Side chains at the interface of a minibinder and Unc45A

The starting design is a 63-residue helical minibinder aimed at Unc45A. How it sits on the target is uncertain: the modelling settles on no reliable placement, so none of its residues can be assigned a contact. All structures and binding changes described here are a computational model's predictions rather than experimental observations.

Target sequence: MQLSDSTYSAIRALCKQGDDLVKAGDLDAAKQNYIAALRLLPENHQEWEAATWIYVAIGDVHYRMKNYDKAFKCFFNAVQCPKGLGNPYIHLRLGQLYYEQENFEKAVDELTRAYMGAGIGIFLEDDPKYLEFLETNIEI

Starting binder: MSEEDKFLNLKEQEEAFEEFLKENGVEDKEFIKFVREQLSKNPGSKIRKKTFLRIFKRWFKKR

In silico complex, binder last:
Amino acid sequence: MQLSDSTYSAIRALCKQGDDLVKAGDLDAAKQNYIAALRLLPENHQEWEAATWIYVAIGDVHYRMKNYDKAFKCFFNAVQCPKGLGNPYIHLRLGQLYYEQENFEKAVDELTRAYMGAGIGIFLEDDPKYLEFLETNIEI
Amino acid sequence: MSEEDKFLNLKEQEEAFEEFLKENGVEDKEFIKFVREQLSKNPGSKIRKKTFLRIFKRWFKKR
């Protein structure tokens, strides 16, 4: 299924504005832009590839705000949307969130999926404890 | 030490995946293509066998 060109363009514009607001440090305004983009999707968001990006963006805002329960829900939704499964970034965030919940079996599985897709590079901008934890399950 | 603690290089990962496909009767060509693409992205890596096998069971169920 595909979105109309005008709906797609409106979603892209709102997400771009959200990204710019994140760069400016206005996380609440960024979140509102991403939520507005999400609301432009027809119902049953899990049918739309655009939902994947939007949930990642909202999840990232919550992650930066340390709202880990809300961040987890967003990334968990994103992984169920088109092209979400196997996306290294989504798996990285799910793994980190599972780690913070002390669900270490699921943490190692998700972090390994991120590693399979992107190698160690995706870990290097975050706290080194996640890669250190993963090293019990991979050789670098 | 134990077999499940062994780290699999890429060739061993491919062999373990082929065995998984046979044991579970998997014929889903899109799933097979998806996994093979994932394995090829980091060919120098080694992954602990028990983690590797667990990941495919969960990936297969999610699709």
């Amino acid at each position: 299924m595909q979105l109309s060109d005008s709906t797609y363009s409106a979603i892209r514009a709102l997400c771009k504005q959200g990204d710019d607001l994140v760069k400016a440090g206005d996380l609440d305004a960024a979140k509102q832009n991403y939520i507005a983009a999400l609301r432009l999707l027809p119902e049953n968001h899990q049918e739309w590839e655009a939902a994947t990006w939007i949930y990642v963006a909202i999840g990232d805002v919550h992650y930066r705000m340390k709202n880990y329960d809300k961040a987890f829900k967003c990334f968990f939704n994103a992984v169920q949307c088109p092209k979400g499964l196997g996306n290294p970034y989504i798996h990285l965030r799910l793994g980190q969130l599972y780690y913070e919940q002390e669900n270490f079996e699921k943490a190692v599985d998700e972090l390994t999926r991120a590693y399979m897709g992107a190698g160690i590079g995706i870990f290097l901008e975050d706290d080194p404890k996640y890669l250190e934890f993963l090293e019990t399950n991979i050789e670098i | 030490m134990s077999e499940e603690d062994k780290f699999l290089n890429l060739k061993e990962q491919e062999e373990a995946f082929e065995e998984f496909l046979k044991e579970n009767g998997v014929e889903d060509k899109e799933f097979i293509k998806f996994v093979r693409e994932q394995l090829s992205k980091n060919p120098g890596s080694k992954i602990r066998k028990k983690t590797f096998l667990r990941i495919f069971k969960r990936w297969f169920k999610k699709r």

Each round applies one or more swaps to the best design so far and is judged against it.

1. K46L replaces a lysine in a binder loop with leucine, trading a charge for a branched hydrocarbon. The swap is predicted to destabilize the complex and is dropped. Neither version has a dependable placement, so contacts cannot explain the result.

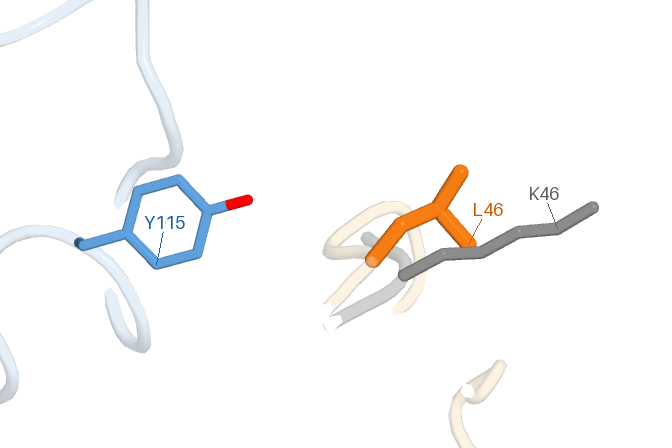
K46L near target Y115, with the old binder laid onto the new pose, the old side chain in gray, the new one in orange and the target residue in blue. Each close-up shows one of several predicted models, with close polar atoms joined by dashes; the text follows the consensus of the predictions, so the two can differ.

2. K46Y puts an aromatic ring in place of the same lysine. This too is predicted to destabilize the complex, and the binding geometry stays unresolved. Both replacements remove a positive charge, which may matter against this acidic target.

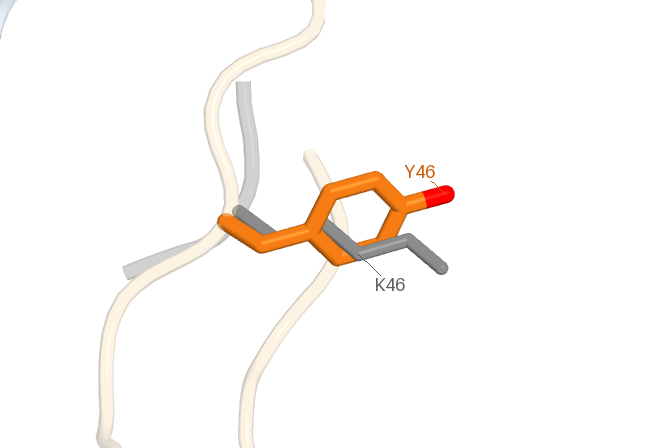
K46Y, with the old binder laid onto the new pose and no target residue near enough to draw.

3. F7L exchanges a phenylalanine in a loop near the binder's N terminus, its partners unknown, for the smaller leucine. The complex is predicted to be destabilized, so F7 stays. The ring may offer useful packing surface, but there is no trustworthy structure to check this against.

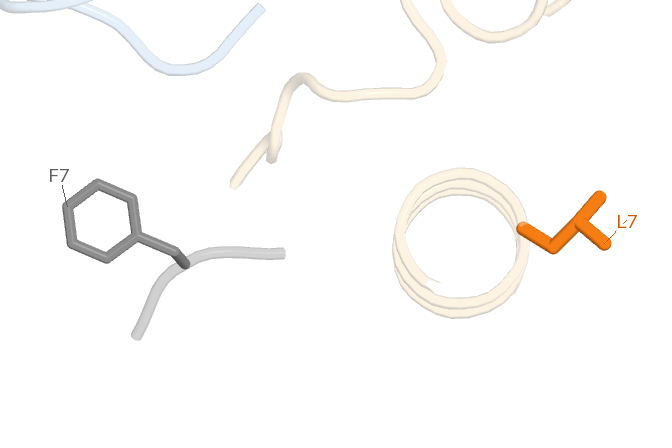
F7L, with the old binder overlaid on the new pose and no target residue within drawing range.

4. I55H+R63I places a polar ring in the binder's third helix and a hydrophobic residue at its C terminus. Neither original residue has known contacts. Together the swaps are predicted to destabilize the complex, and both are dropped. Placement remains uncertain, and their effects cannot be separated.

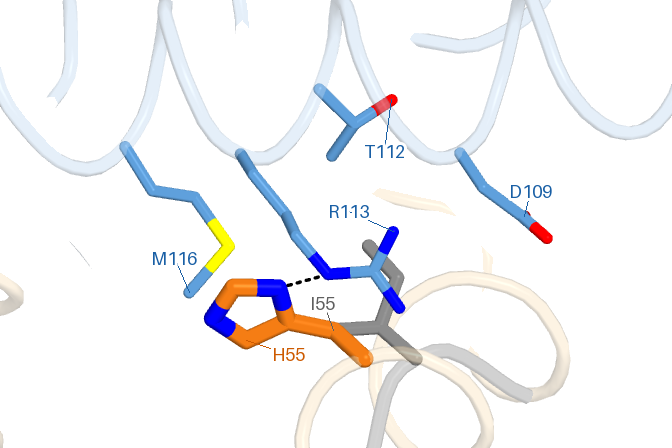
I55H with target D109, T112, R113 and M116.

5. I47W turns a binder loop isoleucine, also without assigned partners, into the much larger tryptophan. The prediction is a destabilized complex, and I47 is retained. Excess bulk is a possible cause, though no reliable contacts support it.

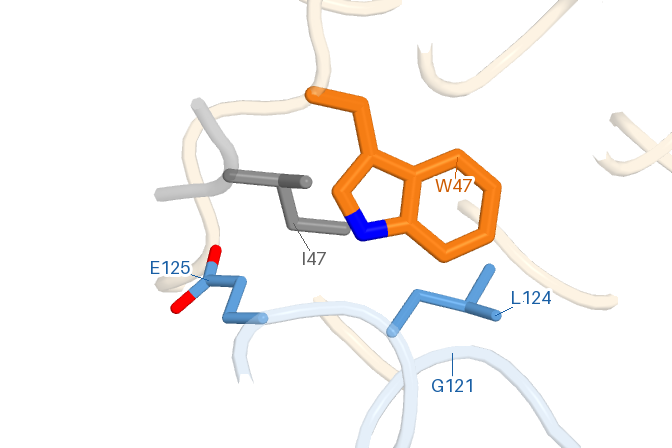
I47W with target G121, L124 and E125, the old binder laid onto the new pose.

6. I55E changes binder position 55 alone, from a hydrophobic side chain to an acid. It is predicted to destabilize the complex and is set aside. The binder still lacks a settled placement, but this round and round 4 are both consistent with a preference for a nonpolar residue here.

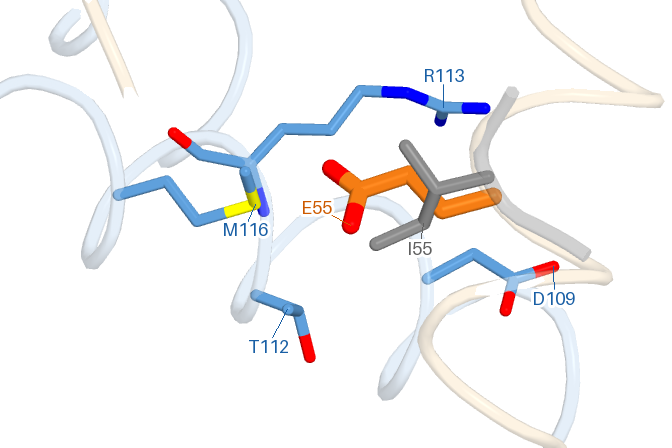
I55E with target D109, T112, R113 and M116.

7. R48Y substitutes tyrosine for a binder loop arginine whose partners are undetermined. The model predicts destabilization, so R48 remains. Losing its charge or hydrogen-bond donors could be responsible, but the geometry is too uncertain to say.

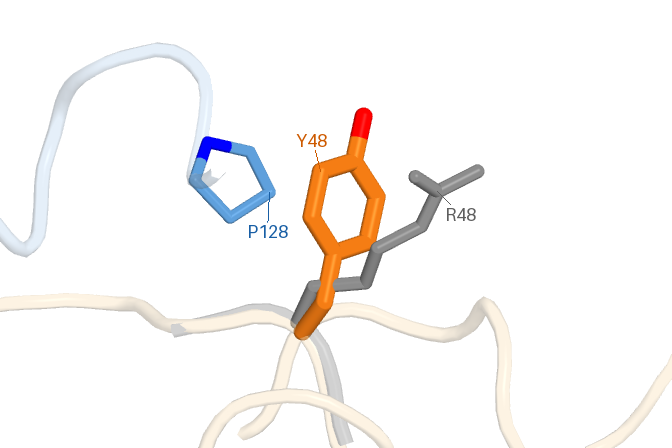
R48Y with target P128, the old binder overlaid on the new pose.

8. S45I replaces a small polar serine in the same loop, with no established contacts, by isoleucine. The swap is predicted to stabilize the complex and is carried forward. The binder now takes a defined position, with I45 resting against target Y115 and M116. A hydrophobic side chain probably helps anchor the loop by covering these largely nonpolar residues.

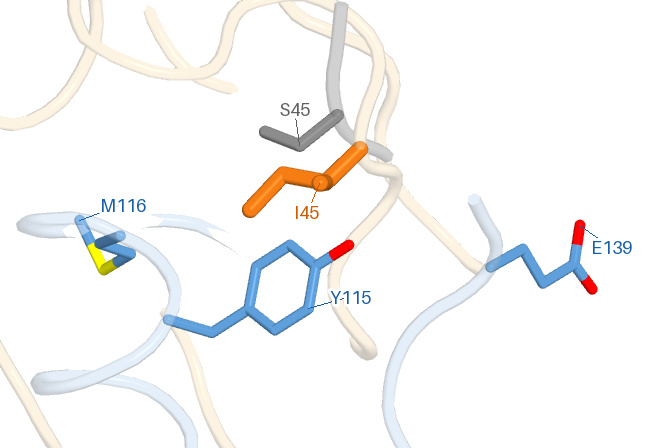
S45I with target Y115, M116 and E139.

9. K62E+R63F alters the binder's C-terminal end, where K62 lies against target L85 and R63 has no lasting partner. The pair is predicted to stabilize the complex greatly and joins the best design so far. E62 keeps the L85 contact and forms a salt bridge with target R113, despite sitting near the like-charged target E110. F63 also meets L85. Elsewhere, binder R58 settles against target D109 and R113, while binder T51 loses its packing on target T112 and binder I55 its backbone hydrogen bond to R113. Better charge pairing and added hydrophobic contact may both contribute, but neither swap is tested alone.

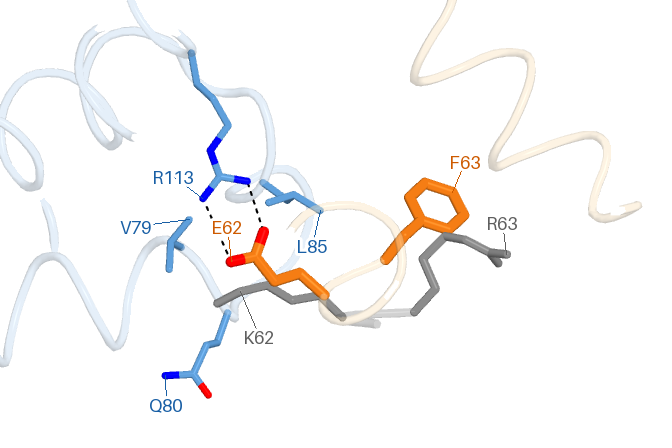
K62E+R63F with target V79, Q80, L85 and R113.

10. R54I puts isoleucine in place of a third-helix arginine that lies against target E105 and D109 and forms salt bridges with both. A large destabilization is predicted, and R54 stays. I54 makes no consistent target contact, and binder N42 loses its hydrogen bond to the backbone of target M116. A short nonpolar side chain presumably has little to offer this acidic patch.

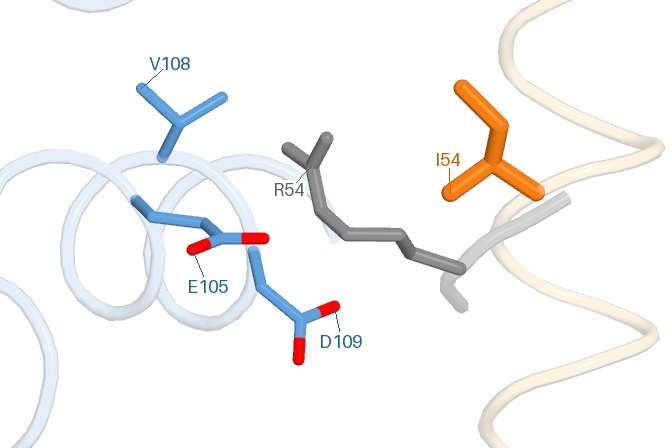
R54I with target E105, V108 and D109.

11. I55H+W59L changes two residues on one face of the third helix. I55 touches target D109, T112 and R113, while W59 covers target L85, R113 and M116. The combination is predicted to destabilize the complex severely and is discarded. H55 hydrogen-bonds to R113 and contacts R113 and M116, but L59 reaches only L85. New contacts elsewhere, with target M116 and N137, apparently do not compensate. Losing the broad tryptophan ring is a plausible cause, although H55 may share the blame.

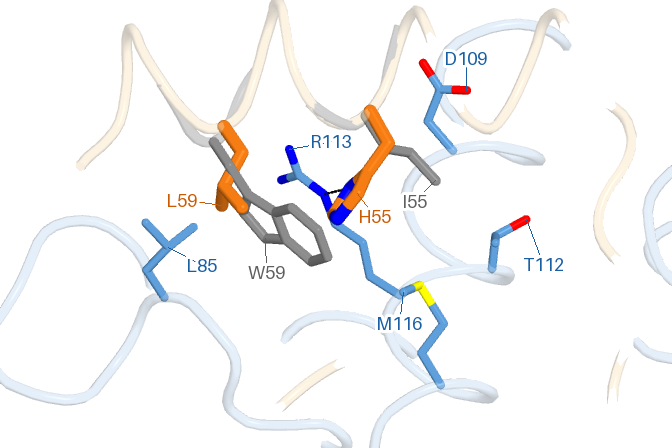
I55H+W59L with target L85, D109, T112, R113 and M116.

12. T51L+W59D enlarges a binder threonine that only grazes target D109, T112 and N137, and turns the same tryptophan into aspartate. Strong destabilization is again predicted, and neither swap is kept. L51 fits against target V108, D109 and T112, and D59 touches target L85 and forms a salt bridge with R113. However, position 59 no longer reaches target M116, and binder R58 and E62 lose packing contacts. Both variants lacking W59 fare badly, which suggests that its ring matters, though each carries a second swap.

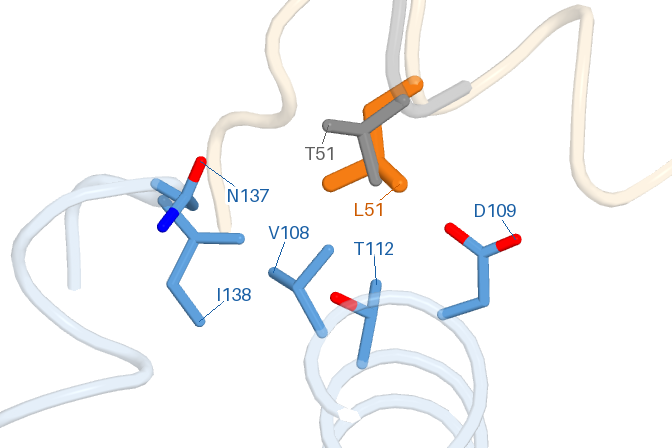
T51L with target V108, D109, T112, N137 and I138.

13. F52L trims a third-helix phenylalanine that just brushes target M116. This is predicted to stabilize the complex, and the swap is kept. L52 has no persistent target contact itself, but binder L39 now meets target M116 and binder I45 meets target I140. The benefit is probably indirect, with the smaller side chain letting its neighbours settle onto the target.

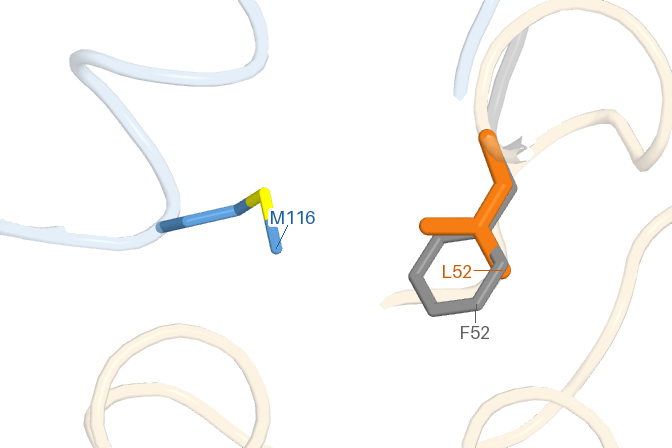
F52L with target M116.

14. N42Q lengthens a binder loop residue by one methylene. N42 hydrogen-bonds to the backbone of target Y115 and M116 and lies against M116 and G119. Predicted stability is essentially unchanged, so N42 stays. Q42 touches Y115, M116 and G119 without those hydrogen bonds, and binder I45 parts from target I140. The added packing may roughly offset these losses.

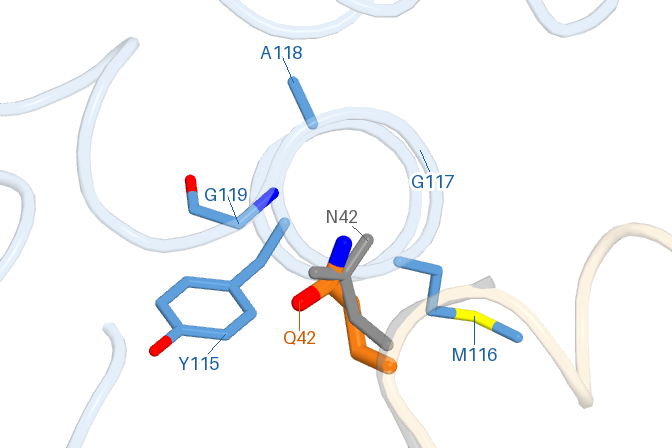
N42Q with target Y115, M116, G117, A118 and G119.

15. I45L exchanges the binder isoleucine touching target Y115 and I140 for its isomer. The complex is predicted to be about as stable as before, and I45 is retained. L45 contacts target Y115, M116 and I138, while binder T51 gains packing on target T112. Hydrophobic character seems to matter more here than the exact branching.

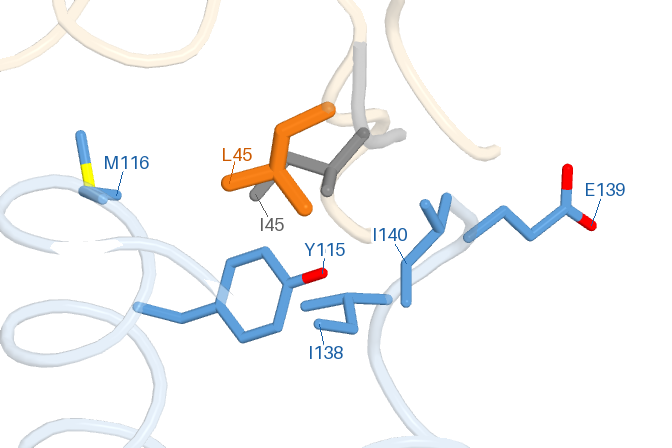
I45L with target Y115, M116, I138, E139 and I140.

16. R54H substitutes histidine for the binder arginine that pairs with target E105 and D109. The swap is predicted to destabilize the complex and is dropped. H54 hydrogen-bonds to D109, but both salt bridges disappear, as does the bond from binder N42 to the backbone of target Y115. Taken with R54I, this suggests that the site favors length and positive charge, for which a short polar ring is only a partial substitute.

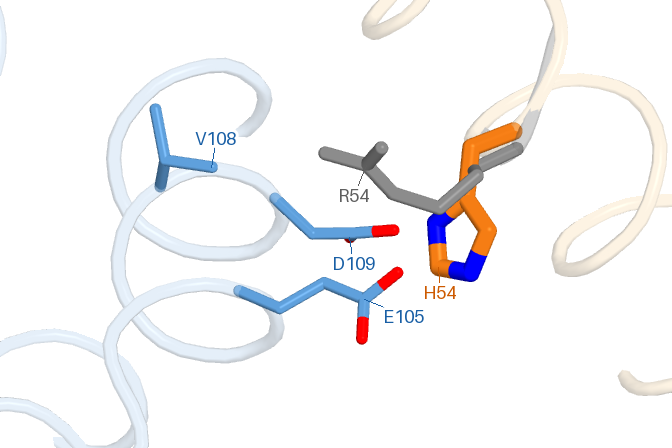
R54H with target E105, V108 and D109.

The best design overall carries S45I+F52L+K62E+R63F. It is predicted to form a far more stable complex than the start, and its interface is modelled with confidence.

Final binder: MSEEDKFLNLKEQEEAFEEFLKENGVEDKEFIKFVREQLSKNPGIKIRKKTLLRIFKRWFKEF

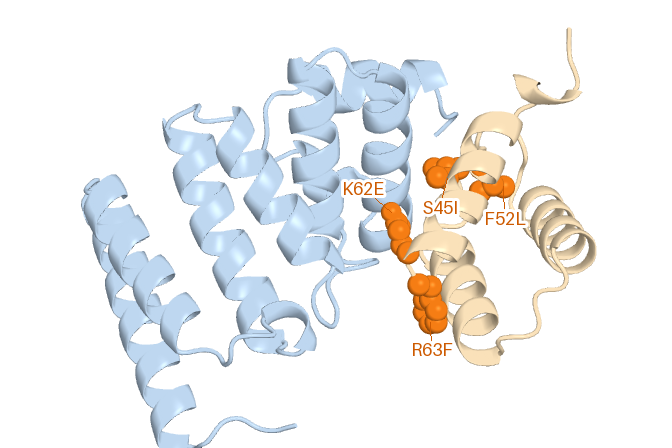
The whole final complex, with the target in pale blue, the binder in pale orange and the side chains that differ from the start as orange spheres.

Against this target, the predictions favor hydrophobic cover for the patch around Y115, M116, I138 and I140. Binder L39, I45 and I47 supply it, with leucine serving about equally at 45. Nearby, position 42 accepts asparagine or glutamine, and leucine is preferred to phenylalanine at 52. Binder F7 lies along target N137 to E139, while K46 and R48 hydrogen-bond to the target backbone at E139 and T136, respectively.

Along the binder's third helix, the predictions favor a nonpolar centre flanked by complementary charges. I55 and W59 form that centre, R54 pairs with target E105 and D109, R58 with D109, and E62 with R113. The aromatic binder residues F34, W59 and F63 gather around target L85.

The predictions argue against shortening or neutralizing binder R54, making position 55 polar, putting tryptophan at 47 or leucine at 7, and replacing K46 or R48 with uncharged, largely hydrophobic residues. Shrinking W59 also looks unfavorable, although that evidence comes only from paired swaps.